Engineer: The starting design is a 74-residue minibinder against the Ig-like domain of mouse alpha-protein kinase 2.

Target: PVLLKRIQAEMAPEHSGNIKLSCQFSEIHEDSTVCWTKDSKSIAQAKKSAGDNSSVSLAIVQAGQKDQGLYYCCLKNSYGKVTAEFNLT

Starting design: SEKERYKYFEREIKKAKKRILKKAKKEGLSTKELGKELMKDAEKIRKKKGLKPYEYMNELLVRAFFALNAALNQ

Modelled complex:
Amino acid sequence: PVLLKRIQAEMAPEHSGNIKLSCQFSEIHEDSTVCWTKDSKSIAQAKKSAGDNSSVSLAIVQAGQKDQGLYYCCLKNSYGKVTAEFNLT
Amino acid sequence: SEKERYKYFEREIKKAKKRILKKAKKEGLSTKELGKELMKDAEKIRKKKGLKPYEYMNELLVRAFFALNAALNQ
Repeated sequence: PVLLKRIQAEMAPEHSGNIKLSCQFSEIHEDSTVCWTKDSKSIAQAKKSAGDNSSVSLAIVQAGQKDQGLYYCCLKNSYGKVTAEFNLT
Repeated sequence: SEKERYKYFEREIKKAKKRILKKAKKEGLSTKELGKELMKDAEKIRKKKGLKPYEYMNELLVRAFFALNAALNQ
């Protein structure tokens, strides 16, 4: 797998005070695991199947200073893994 | 040019940040209210010059939001 779009942050218009992190990987051809990490701790996981949307996102609810830090998003399958990073400040 | 549009939006967001900070210190705005005010001002700024939504606008807004939170929690 490869990273097609880097992690981007945006404010969520329908949920004021929320922030959405998103990125896009290459097309999902087989079962894959997506893991979001903040400051070396796993904070969310999801599974993807062949044909699933290759865009992934993380919602940060009522975002504040506690949510600043270094985020990673990793997609892993039998072909390998790819990791994207973003420093939320 | 794209550089001129970026500079315009960045400058106007800095002004909006100052206005919102003064309001928040005076009225005690919540995190949700800070976000609403910032997004409202950003939309007005963008539309005043007929700007399309660009990716850099999203990141500028997020960073402005955290700067506001930092200033209010000190």

How does it sit?

Analyst: All structures and outcomes here are computed by prediction, not measured. Binder helix 3 makes most of the contacts. Its E55, N58 and V62 follow the target strand from Q8 to E10, L61 and F65 meet target M11, and F66 lies against target I19 and L88. Binder E59 forms a salt bridge with target R6, and R63 hydrogen-bonds to target T89. From helix 2, M39 covers target M11 to P13, and K32 rests on target S16.

Engineer: The first candidate puts L38A and M39Q into binder helix 2. What happens?

Analyst: Predicted binding is greatly reduced, with no reliable pose. L38 only grazes target M11, but M39 covers M11, A12 and P13. A shorter side chain beside a more polar one probably serves this nonpolar patch poorly. The starting design remains the reference, the best so far.

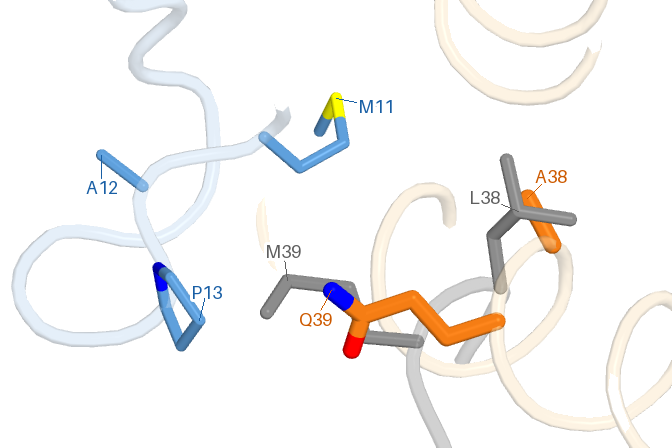
Binder L38A and M39Q beside target M11, A12 and P13, with old side chains gray, new ones orange and target residues blue. Throughout, dashed lines are the polar contacts of just the one model drawn; the text counts only contacts that most of the models share.

Engineer: What about K36N in helix 2 with E59D in helix 3?

Analyst: The predicted effect is negative, and the pose becomes uncertain. Binder K36 hardly reaches target S16, whereas E59 pairs with target R6. Aspartate keeps the charge but is one carbon shorter, so it may fall short of the arginine. Neither substitution is kept.

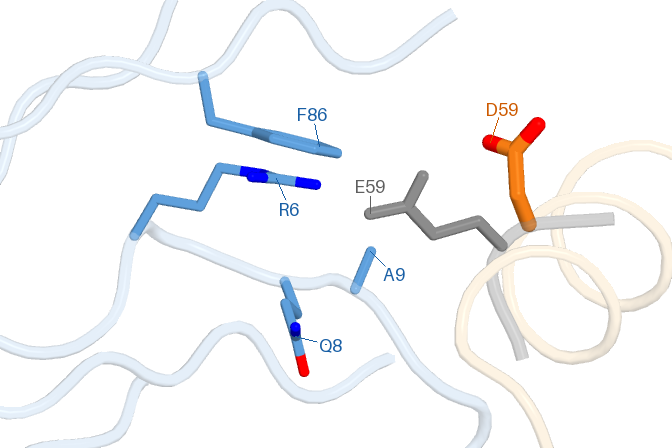
Binder E59D with target R6, Q8, A9 and F86.

Engineer: And T31N in helix 2 with L61M in helix 3?

Analyst: Predicted binding is improved, making this the reference. Binder T31 only brushes target G17, Q62 and A63, while the amide of N31 hydrogen-bonds to the A63 backbone. M61 rests on target M11 as leucine does. The new bond may help, though M61 could contribute too, and binder R63 loses its bond to target T89.

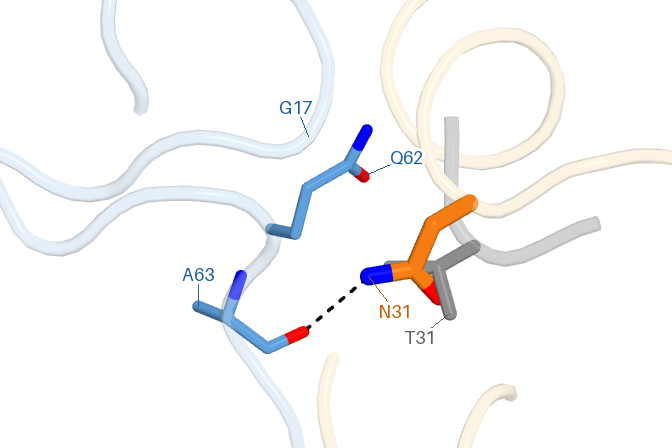
Binder T31N with target G17, Q62 and A63.

Engineer: How do R63E and N69Q, both in helix 3, fare?

Analyst: The modelled interaction gets much stronger, and both carry forward. Binder N69 scarcely meets target A63 to Q65. The longer Q69 hydrogen-bonds to the backbone of A63 and Q65 and lies against Q65, plausibly thanks to its extra reach. Position 63 only skims target T89 with either charge. Binder Q74 gains a backbone bond to Q65, while N31 loses its bond and A70 its packing on Q65.

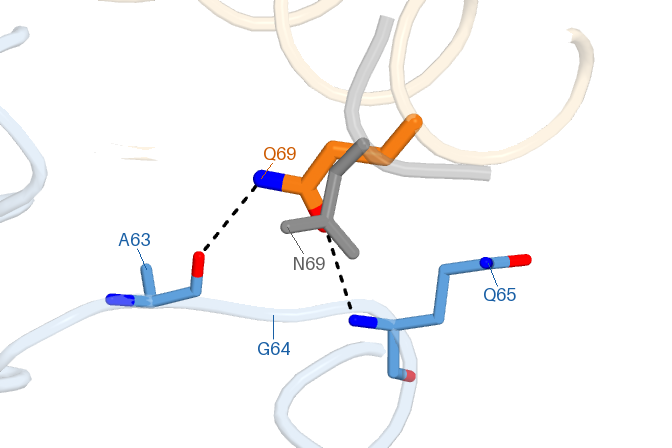
Binder N69Q with target A63, G64 and Q65.

Engineer: What comes of Y54T in the loop before helix 3, with E55V in that helix?

Analyst: This candidate outperforms the reference in silico and replaces it. Position 54 has no lasting target contact either way. V55 gives up glutamate's hydrogen bond to target Q8 but still rests against it. Binder E59 now bonds to the backbone of target A9 and packs against A9 and F86, suggesting that the helix settles better along the strand.

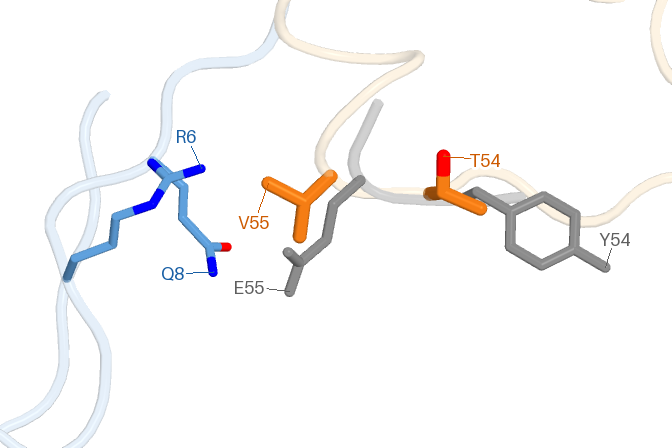
Binder E55V and Y54T with target R6 and Q8.

Engineer: Next is K17I in helix 1 with P53S in the loop.

Analyst: The predicted effect is strongly negative, so both are dropped. Neither position holds the target before or after, yet binder E59 loses its bond and packing at target A9, and F65 leaves target I19. The cause may be indirect, perhaps a looser loop without proline or an altered helix bundle.

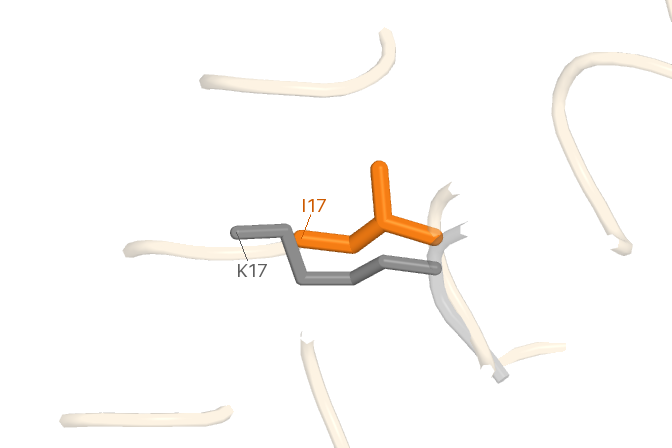
Binder K17I, with no target residue near enough to draw.

Engineer: And K17I paired with A64I in helix 3?

Analyst: Predicted binding falls sharply, no dependable pose emerges, and the reference stands. Neither original residue steadily touches the target, so contacts don't explain it. K17I is common to this candidate and the previous one, which casts suspicion on it without isolating it.

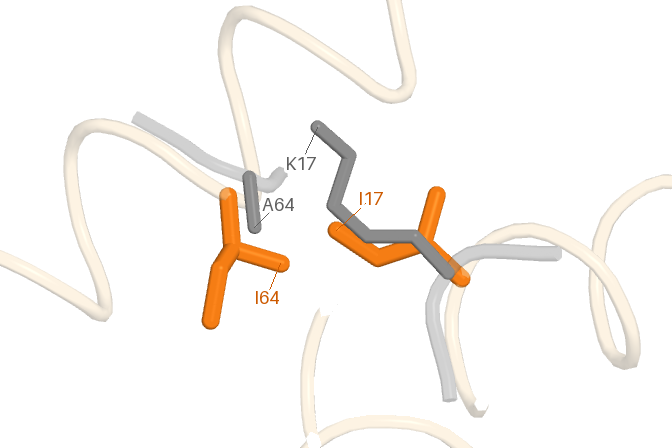
Binder K17I and A64I laid onto the earlier design's pose, with no target residue near enough to draw.

Engineer: What do E59Y and Q69E do to helix 3?

Analyst: The modelled interaction gets far weaker, without a trustworthy pose, and neither is kept. Tyrosine lacks the charge that binder E59 offers target R6. Glutamate at 69 cannot donate side-chain hydrogen bonds to the target backbone as glutamine can. Polar anchors at both ends of the interface are probably compromised.

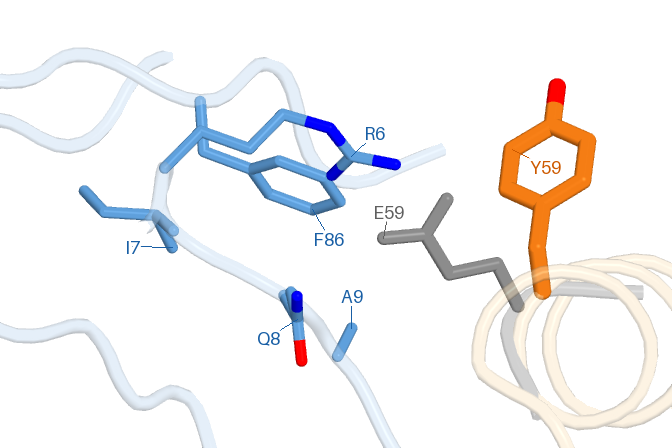
Binder E59Y laid onto the earlier design's pose, with target R6, I7, Q8, A9 and F86.

Engineer: How about L38K in helix 2 and F66R in helix 3?

Analyst: That candidate underperforms badly in silico and is set aside, its placement unresolved. Binder L38 sits at the fringe of target M11, while F66 nestles among target I19, G64, Q68, L88 and T89. Burying a charge against isoleucine and leucine is likely costly, and lysine at 38 may also disturb the binder's own packing.

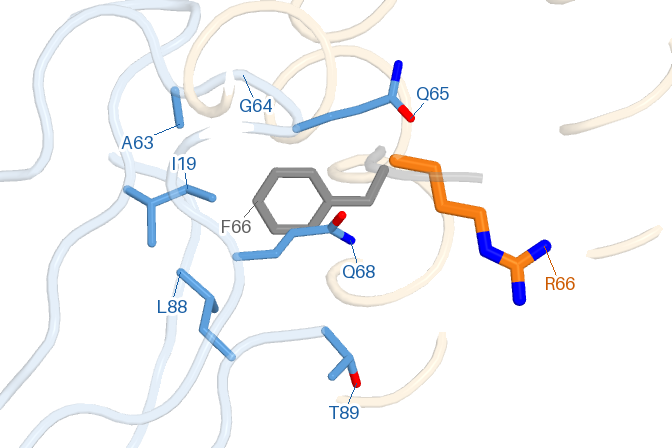
Binder F66R laid onto the earlier design's pose, with target I19, A63, G64, Q65, Q68, L88 and T89.

Engineer: M39L in helix 2 and M61F in helix 3 both stay hydrophobic. What is the result?

Analyst: A large drop in predicted binding, with no settled pose, so the methionines stay. Both binder residues lie against target M11. Branched leucine and a rigid ring may fit around it less readily than flexible chains. Leucine at 61 does give a pose in the starting design, so methionine is not the only option there.

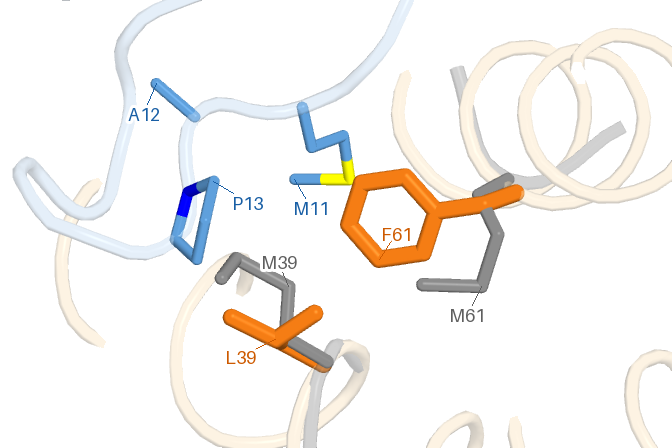
Binder M39L and M61F laid onto the earlier design's pose, with target M11, A12 and P13.

Engineer: What follows from N58K and F66M in helix 3?

Analyst: Predicted binding is much reduced, and the reference holds. K58 adds a salt bridge to target E10, binder N31 bonds to the backbone of target Q62 and A63, and K36 meets target H15. However, M66 misses target G64, M39 leaves target P13, E59 leaves target F86, and Q69 loses a bond to target Q65. The added contacts apparently cannot offset a poorer fit, possibly caused by removing the ring.

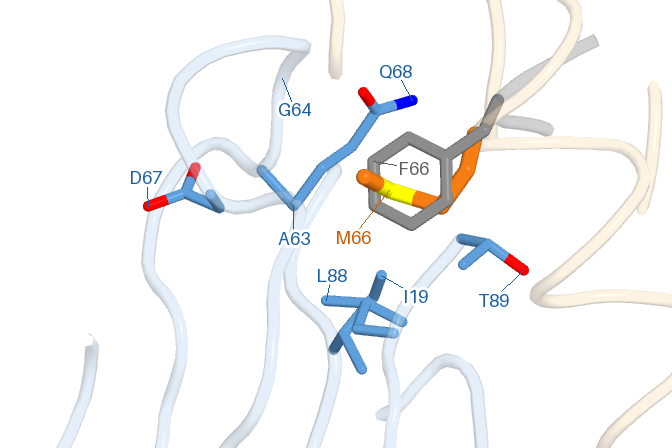
Binder F66M with target I19, A63, G64, D67, Q68, L88 and T89.

Engineer: And Y56E with A64I, also in helix 3?

Analyst: The predicted effect is positive, and this becomes the reference. Neither position makes steady target contact before or after, so the interface offers no explanation. A64I is evidently tolerable here, which adds to the suspicion about K17I.

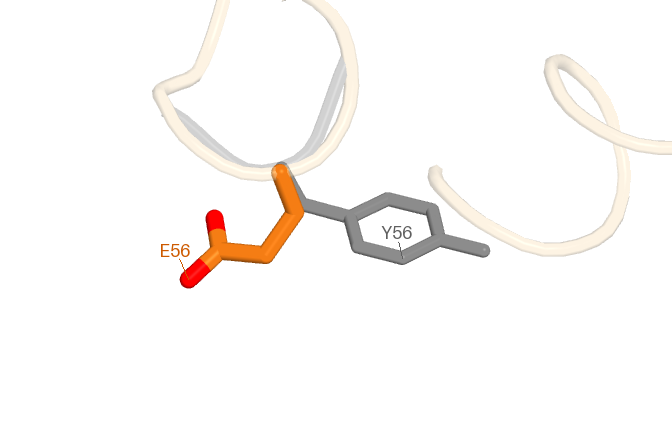
Binder Y56E, with no target residue near enough to draw.

Engineer: Where do E59N and F65L take that helix?

Analyst: To a much weaker modelled interaction, so neither stays. N59 retains the bond to the target A9 backbone but loses the R6 salt bridge and the packing on A9 and F86. Binder F65 spans target M11, G17, I19 and A63, while the smaller leucine reaches only M11. Binder V62 picks up I19, but Q69 loses a bond to target Q65. Lost charge and lost coverage could both matter.

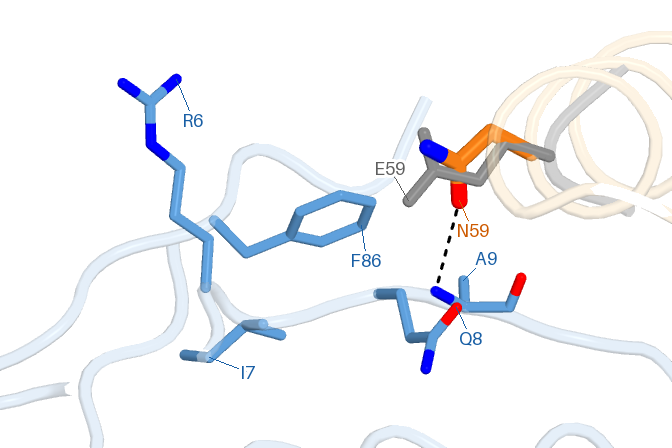
Binder E59N with target R6, I7, Q8, A9 and F86.

Engineer: What about K32M in helix 2 with V62A in helix 3?

Analyst: This candidate heavily underperforms the reference in silico and is discarded. M32 only grazes target S16 and G17, where lysine rests on S16. Binder V62 sits on target A9 and E10, but alanine merely brushes target I19. Binder E59 also lets go of A9, and F65 of I19, so valine's bulk may help seat its neighbours.

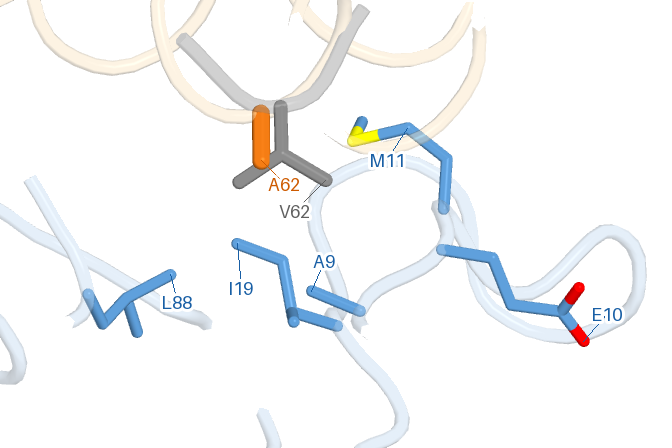
Binder V62A with target A9, E10, M11, I19 and L88.

Engineer: How does helix 3 do with E59L and E63I?

Analyst: Predicted binding is reduced, and both glutamates remain. L59 can form neither the salt bridge to target R6 nor the side-chain bond to A9, and it hardly touches A9 or F86. I63 loses glutamate's faint contact with target T89. Binder V62 gains target I19, but that seems a poor trade for the polar interactions.

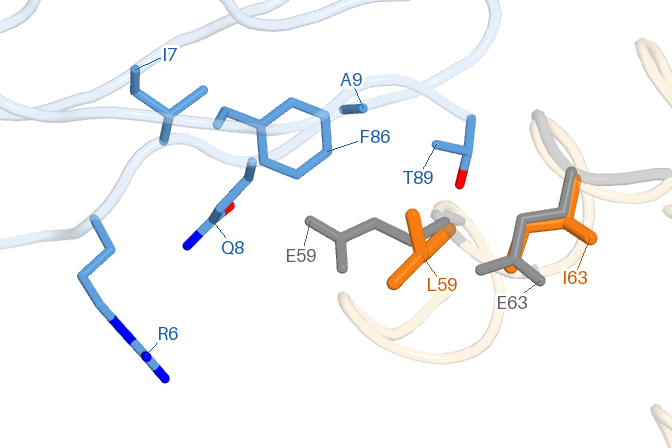
Binder E59L and E63I with target R6, I7, Q8, A9, F86 and T89.

Engineer: And with E59M and A70H?

Analyst: The modelled interaction weakens greatly, so these are dropped too. M59 keeps contact with target F86 but loses R6 and A9. H70 hydrogen-bonds to target Q65, which alanine only brushes. A flexible chain without glutamate's charge appears insufficient at 59, though histidine may carry a cost of its own.

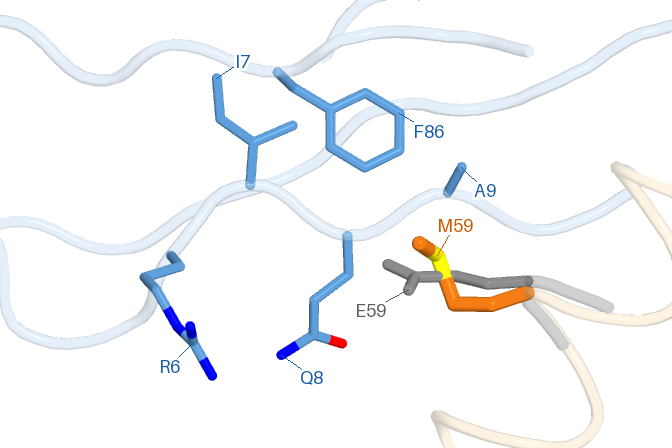
Binder E59M with target R6, I7, Q8, A9 and F86.

Engineer: Which design is best overall?

Analyst: The one carrying T31N, Y54T, E55V, Y56E, L61M, R63E, A64I and N69Q. Its predicted binding is greatly improved over the start, and its interface is modelled with confidence.

Final design: SEKERYKYFEREIKKAKKRILKKAKKEGLSNKELGKELMKDAEKIRKKKGLKPTVEMNELMVEIFFALQAALNQ

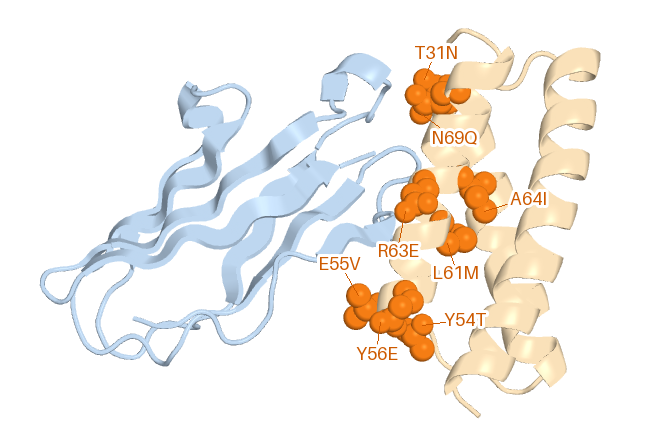
The final complex, with the target pale blue, the binder pale orange and side chains that differ from the start as orange spheres.

Engineer: So what does this target want from a binder?

Analyst: The predictions favor a helix with a hydrophobic middle and polar anchors on either side, although paired substitutions leave each residue's share uncertain. In the middle, they favor phenylalanines at binder 65 and 66 around target I19, A63 and L88, valine at 62 against target A9 and E10, and methionines at 39 and 61 around target M11. Binder K32, V55 and N58 add packing on target S16, Q8 and E10.

For anchors, they favor glutamate at 59, long and charged enough to engage target R6 and the A9 backbone, and glutamine at 69 for the backbone of target A63 and Q65. Every candidate replacing E59 has lower predicted binding. The predictions argue against shrinking the central side chains, putting charge into the hydrophobic patch, or trading existing packing for a new polar contact. Positions away from the target also need care, since both candidates carrying K17I fare far worse in silico.